The starting design is an 81-residue helical minibinder that rests its second and third helices against loops of the type IV pilus assembly protein PilZ from Methylobacterium. All structures and outcomes here are model predictions, untested by experiment.

Target sequence: MPIERRARPRAETDLTGRIVPNFGRPVGCRVLDRSPGGAQLRVNSVFGLPETFMLEIPQTEERISARVVWRSAGNLGVVLDEPARPSM

Starting design: MRRLIKKLILAHYESLKKKYPSEEEAIQAFSNVGDSINRLKNRLLRRKGASSGKAVRLVKMILEVFGDVKDEIIERYEAKQ

In silico complex, binder last:
């Protein structure tokens, strides 16, 4: 790279995800962008999706608690959080 | 008891359909109620000591029925498109 500046986000993430809600059936999704604290998801059917769910990503073997922070068209922005457990 | 709970949940959904200008919005409002019930379940699970398993089991059953109704509503709505 002749320049140090990198302006391209990871726009072509091709991860298959599964939205596992606390109630109702799982919904398939695409993970368009993934960071340690968040993700952007693409879904085929956008209505009725819950505020919180478990995001499963088989390719990376991840299971992560997620909370929706915005919705637009077929896309969701989520905050990802590890399950918190108190020390015994 | 499950049949009564399902009947009440369906009646709630029918009232939401009257309140909102589209069924899509009514479905979203319905899902938001389910989120509130799930938050109650999580609060009950966080209680220390010998917390009552009956209360947790009841709320889990209510959520299960709520999820079944949500799935039916969405399936029916999508079949009309």

The binder's Leu63, Phe66 and Lys70 gather around target Phe23, while its Glu24, Ile27, Ile74 and Tyr77 surround target Phe47. Binder Asp71 forms a salt bridge with target Arg25. Each candidate below edits the binder and is compared with the incumbent, the best design so far.

## Position 75

Q: Does predicted binding go up, go down or stay flat with Glu75 to Phe?

A: Down. Glu75, on helix 3, only grazes target Arg25, and the candidate has no reliable pose. Even a loosely placed acid may be useful beside that positive charge, and phenylalanine removes it. The starting design stays.

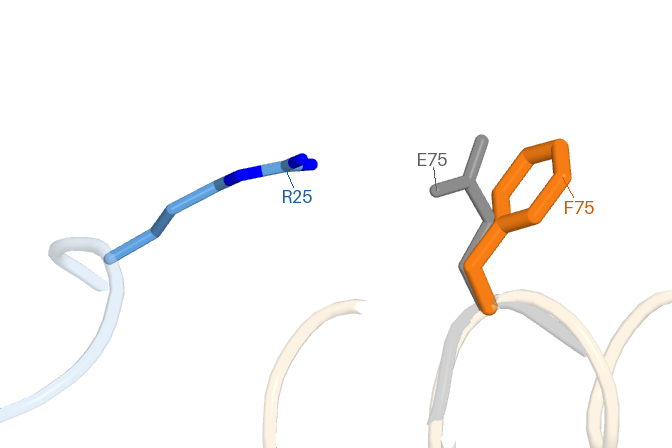
Glu75 to Phe near target Arg25, overlaid on the earlier design's pose, with the old side chain gray, the new one orange and target residues blue. Dashes in these pictures mark polar contacts in a single prediction; the text counts only contacts that most of the models share.

## Positions 77 and 78

Q: How would you describe the impact of Tyr77 to Val with Glu78 to Gln?

A: Negligible, the model suggests. Near the end of helix 3, valine still rests on target Phe47, as tyrosine does. Glutamine gives up Glu78's hydrogen bond to target Ser45 and only brushes Ser45 and Phe47. Neither the tyrosine ring nor that bond appears essential, but the edits are not kept.

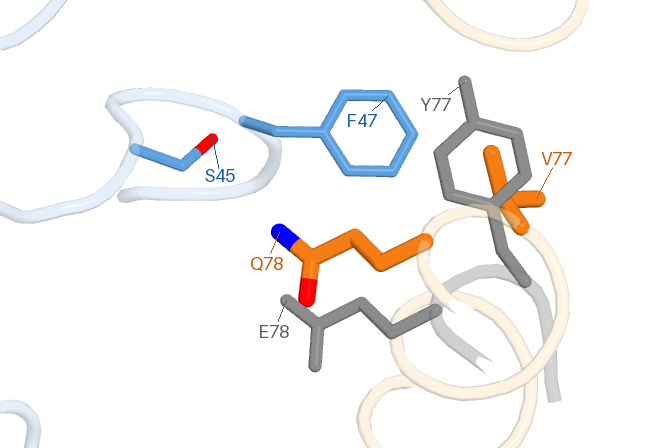
Tyr77 to Val and Glu78 to Gln, with target Ser45 and Phe47.

## Positions 34 and 78

Q: Is binding gained or reduced with Gly34 to Phe and Glu78 to Arg?

A: Reduced, by prediction. In the incumbent, Gly34 on helix 2 lies just within reach of target Phe23, and Glu78 bonds to target Ser45. The candidate cannot be placed with confidence. Crowding by the new ring or the charge reversal could be responsible, and both are dropped.

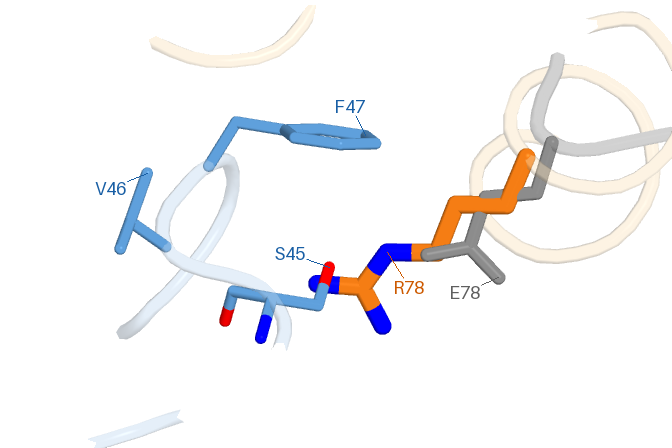
Glu78 to Arg, overlaid on the earlier pose, with target Ser45, Val46 and Phe47.

## Positions 35 and 63

Q: What's the verdict on Asp35 to Phe with Leu63 to Met?

A: Unfavourable, with weaker predicted binding. Asp35 on helix 2 sits near the like charge of target Glu51, and Leu63 on helix 3 leans on target Phe23. Removing a repulsion sounds helpful, but with no dependable pose, the contacts cannot explain the decline. Neither edit stays.

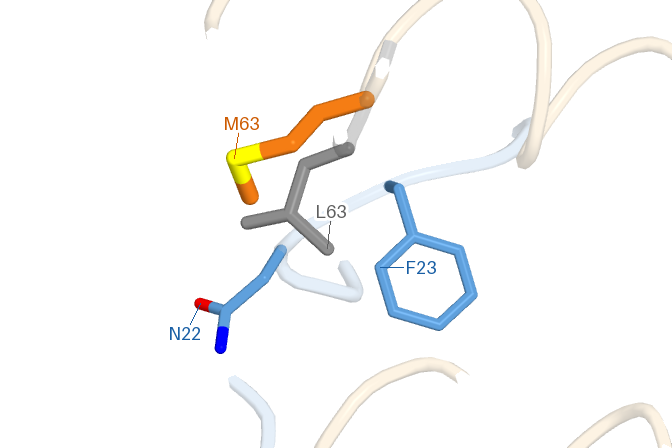
Leu63 to Met beside target Asn22 and Phe23.

## Positions 27 and 38

Q: Up, down or flat: where do Ile27 to Arg and Asn38 to Gln take predicted binding?

A: Down. On helix 2 of the incumbent, Ile27 meets target Phe47 and Asn38 meets target Asn22. The candidate's placement is uncertain. A long, charged arginine may suit that hydrophobic spot poorly, though glutamine could also contribute. Both are discarded.

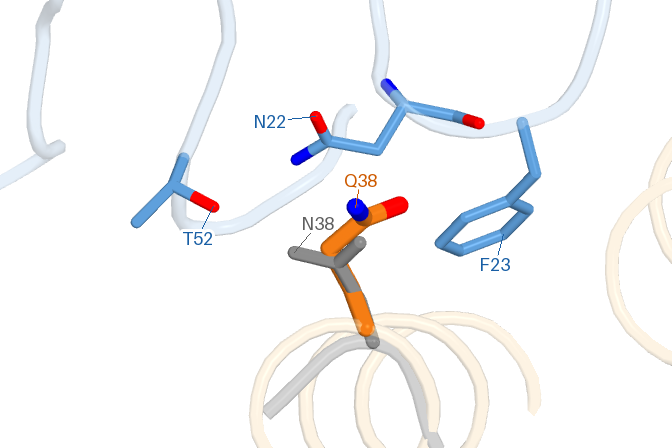
Asn38 to Gln, overlaid on the earlier pose, with target Asn22, Phe23 and Thr52.

## Positions 71 and 74

Q: What impact do Asp71 to Glu and Ile74 to Tyr have?

A: Negative, according to the model. Asp71, on helix 3, nestles against target Gly24 and Arg25, engaging both the backbone and the charge of Arg25. Ile74 touches target Phe47. Both replacements are larger and might disturb a close fit, but no convincing pose emerges to show it. The incumbent stands.

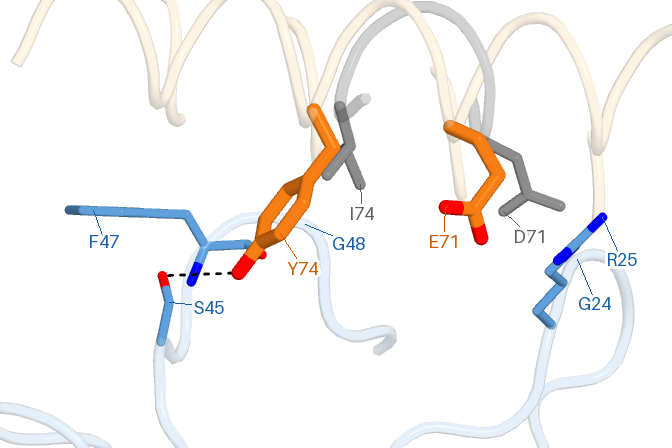
Asp71 to Glu and Ile74 to Tyr, with target Gly24, Arg25, Ser45, Phe47 and Gly48.

## Positions 66 and 67

Q: Do Phe66 to Thr and Gly67 to Pro gain or reduce binding?

A: They reduce predicted binding. Phe66 lies against target Phe23, while Gly67 skims target Phe23 and Gly24. The candidate has no trustworthy pose. Threonine removes an aromatic partner and proline tends to break helices, so either could undermine this stretch of helix 3. Neither is kept.

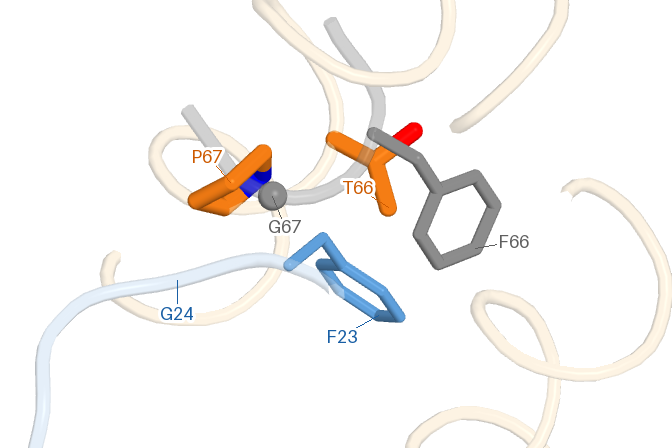
Phe66 to Thr and Gly67 to Pro, with target Phe23 and Gly24.

## Positions 38 and 75

Q: What's the verdict on Asn38 to Phe with Glu75 to Asp?

A: Favourable: predicted binding improves. Phe38 keeps the contact with target Asn22, offering it a broader surface. The shorter Asp75 turns a glancing approach to target Arg25 into a salt bridge. Together these apparently outweigh the loss of binder Lys70's hydrogen bond to the target Gly48 backbone, although their shares cannot be separated. This candidate becomes the incumbent.

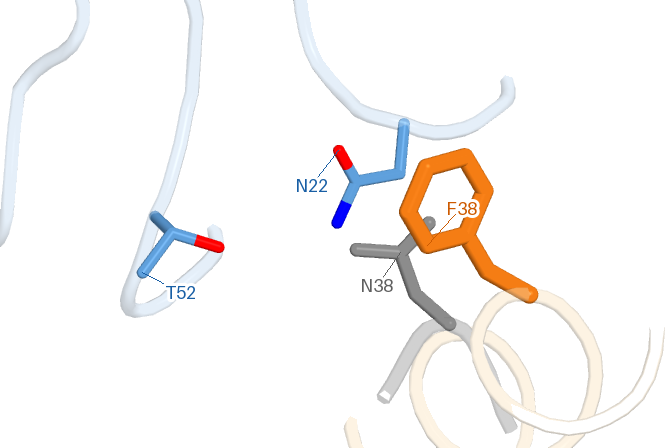
Asn38 to Phe beside target Asn22 and Thr52.

## Positions 63 and 71

Q: Is predicted binding up, down or flat with Leu63 to Glu and Asp71 to Glu?

A: Down, sharply. The candidate lacks a credible pose. It puts a charge where Leu63 covers the nonpolar ring of target Phe23, and lengthens the acid that bonds to the target Arg25 backbone. Either could be costly, and both are dropped.

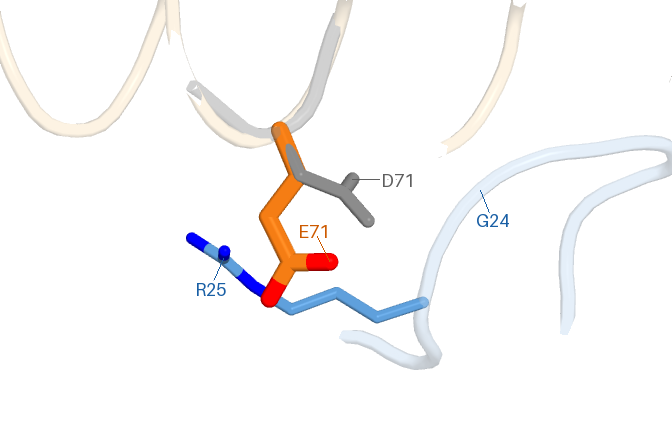
Asp71 to Glu, overlaid on the earlier pose, with target Gly24 and Arg25.

## Position 76

Q: How would you describe the impact of Arg76 to Glu?

A: Negligible, going by the prediction. Neither side chain makes lasting contact with the target from this spot on helix 3, which probably explains why even a charge reversal is tolerated. Arg76 remains.

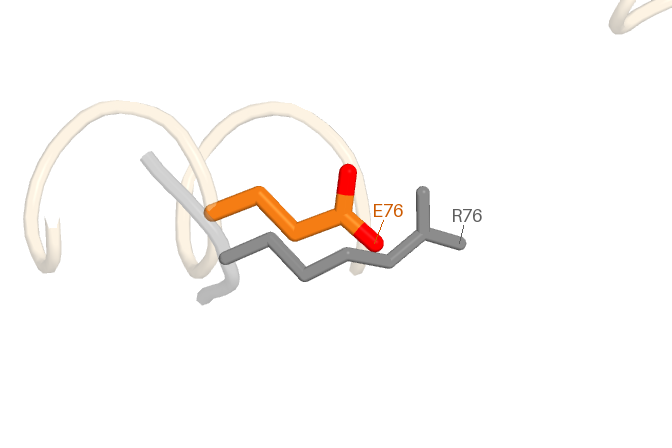
Arg76 to Glu, with no target residue close enough to be drawn.

## Position 63

Q: Is binding gained or reduced with Leu63 to Ile?

A: Gained, and by a large predicted margin. Isoleucine sits against target Phe23 just as leucine does, but new contacts appear elsewhere: binder Glu23 and Ile73 reach target Phe47, and binder Ile27 reaches target Gly48. Branching nearer the backbone may subtly reseat the helices while keeping the site hydrophobic. This lone edit earns the credit and joins the incumbent.

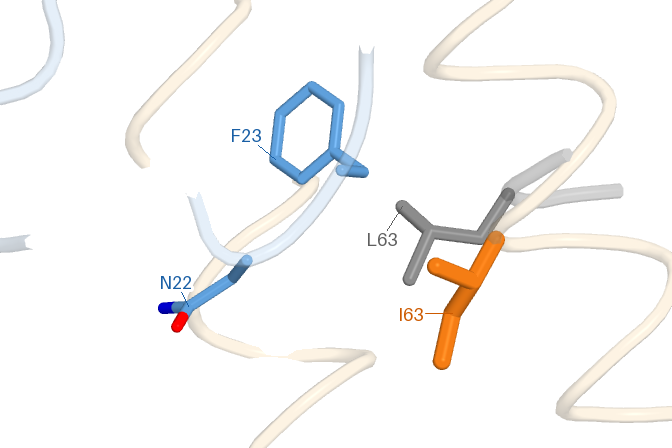
Leu63 to Ile beside target Asn22 and Phe23.

## Positions 67 and 77

Q: What's the verdict on Gly67 to Trp with Tyr77 to Leu?

A: Unfavourable, with much weaker predicted binding. Tryptophan presses on target Phe23 and Gly24, which glycine only skims, and Leu77 retains contact with target Phe47. Binder Lys70 gains a bond to the target Gly48 backbone, and binder Glu78 engages target Arg25 and Ser45. However, binder Glu23 and Ile73 leave target Phe47, and binder Asp71 leaves target Gly24. The bulky ring may wedge the binder out of position, though leucine is not cleared. Both are discarded.

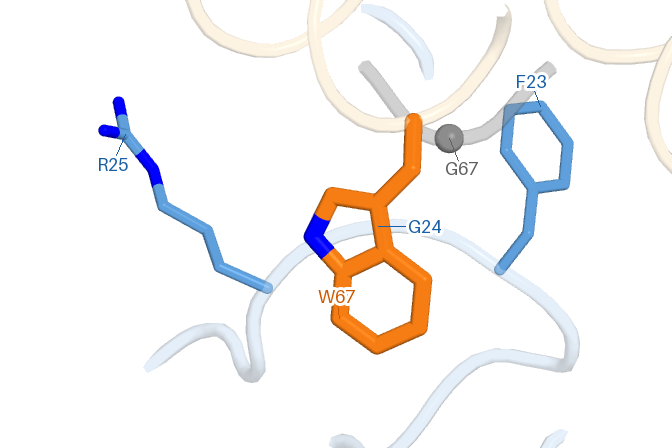
Gly67 to Trp with target Phe23, Gly24 and Arg25.

## Position 24

Q: Up, down or flat: how does Glu24 to Met affect predicted binding?

A: Flat. Both residues lie against target Phe47 from helix 2. The contact probably relies on the nonpolar stem they share more than on glutamate's charge. Glu24 stays.

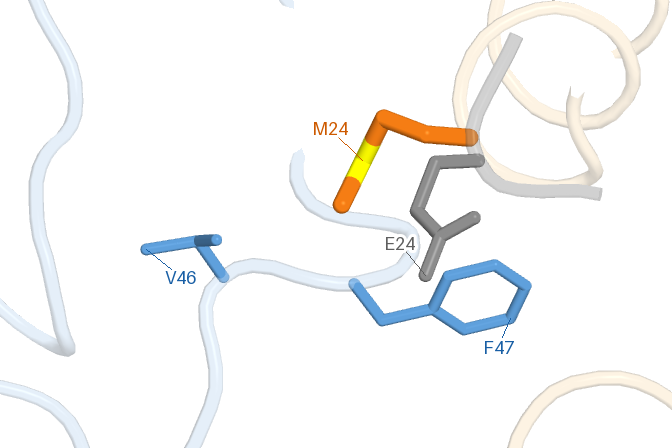
Glu24 to Met beside target Val46 and Phe47.

## Positions 23 and 31

Q: What is the impact of Glu23 to Asp with Ser31 to Leu?

A: Negative, the model indicates. On helix 2, the shorter Asp23 loses Glu23's contact with target Phe47. Leu31 rests on target Phe23 and Gly48, which Ser31 by now hardly reaches. Binder Asp71 regains a salt bridge to target Arg25, but binder Ile27 parts from target Gly48 and binder Ile73 from target Phe47. Looser packing around this loop may explain the decline. Neither edit is kept.

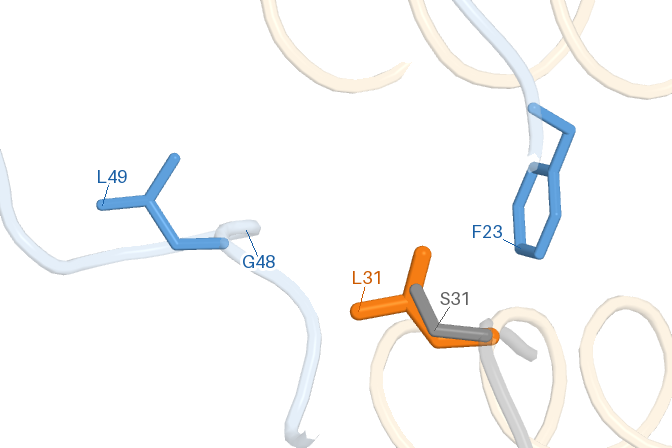
Ser31 to Leu with target Phe23, Gly48 and Leu49.

## Positions 24 and 75

Q: Is binding gained or reduced with Glu24 to Arg and Asp75 to Ser?

A: Greatly reduced, by prediction. No reliable pose is found. Serine cannot reproduce Asp75's salt bridge to target Arg25, and arginine brings a positive charge to the contact with target Phe47. Losing the acid is a plausible cause, echoing Glu75 to Phe, but it is not isolated here. The incumbent holds.

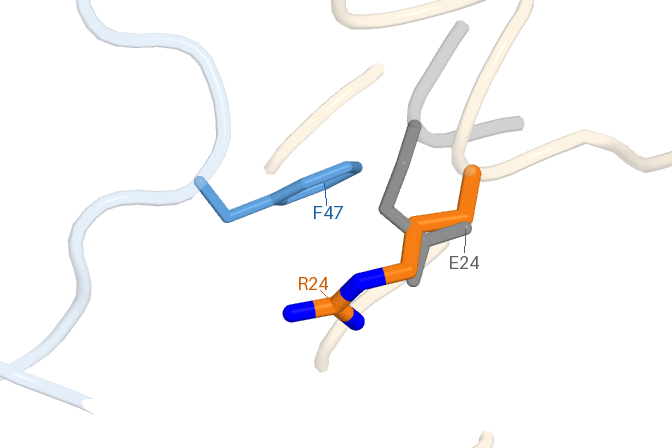
Glu24 to Arg beside target Phe47.

## Positions 38 and 71

Q: What's the verdict on Phe38 to Arg with Asp71 to Glu?

A: Unfavourable: predicted binding falls steeply, and the pose is uncertain. The edits replace the ring against target Asn22 and the short acid against target Gly24 and Arg25. Glu71 again accompanies a decline, which suggests length matters there, although it is never tested alone. Both edits are dropped.

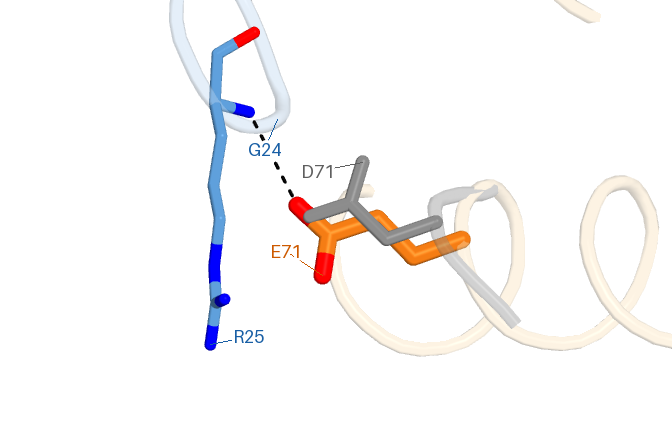
Asp71 to Glu with target Gly24 and Arg25.

## Positions 27 and 31

Q: Does predicted binding go up, go down or stay flat with Ile27 to Ala and Ser31 to Asn?

A: Up. Alanine keeps the contact with target Phe47 but gives up target Gly48. Asn31 hydrogen-bonds to the Gly48 backbone and rests on target Pro50, improving on serine's faint contacts. Binder Phe30 now meets target Phe23, and binder Lys70 moves its backbone hydrogen bond from target Phe23 to Gly48. Trimming one side chain may let its neighbour's amide reach the loop, but the credit belongs to the pair. Both are carried forward.

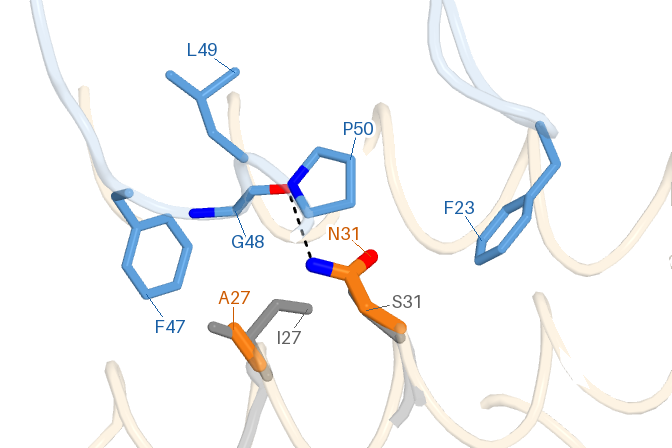
Ile27 to Ala and Ser31 to Asn, with target Phe23, Phe47, Gly48, Leu49 and Pro50.

## The resulting design

That last candidate is the best overall, carrying Ile27 to Ala, Ser31 to Asn, Asn38 to Phe, Leu63 to Ile and Glu75 to Asp. Its interface is confidently modelled, and it is predicted to bind far better than the starting design.

Final design: MRRLIKKLILAHYESLKKKYPSEEEAAQAFNNVGDSIFRLKNRLLRRKGASSGKAVRLVKMIIEVFGDVKDEIIDRYEAKQ

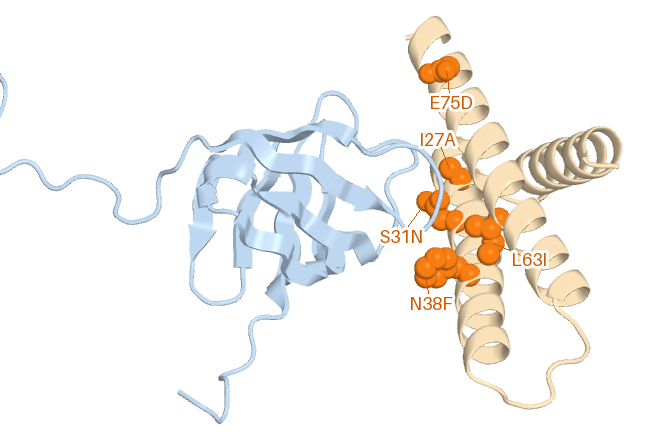
The final complex, with the target pale blue, the binder pale orange and side chains that differ from the start as orange spheres.

## What this target wants

The predictions favor close packing around two target rings. Target Phe23 takes the aromatic Phe30 and Phe66 of the binder, along with Lys70. Target Phe47 takes nonpolar surface from binder Ala27, Ile73, Ile74 and Tyr77, and probably the stems of Glu23 and Glu24. Isoleucine is preferred at binder position 63, perhaps indirectly, since it is not among the final direct contacts.

Polar groups complete the fit. Target Arg25 suits short acids, with binder Asp71 bonding to its backbone and Asp75 pairing with its charge. Binder Asn31 and Lys70 bond to the target Gly48 backbone, and binder Gln28 to that of target Leu49. Target Asn22 receives a hydrogen bond from binder Asp35 and packing from Phe38.

Binder positions 24, 76, 77 and 78 tolerate some substitutions. The predictions argue against removing the acid at 75 and, less firmly because those edits come in pairs, against lengthening Asp71, replacing Gly34 or Gly67 with large rings, putting proline in helix 3, or adding charge at 27, 38 or 63.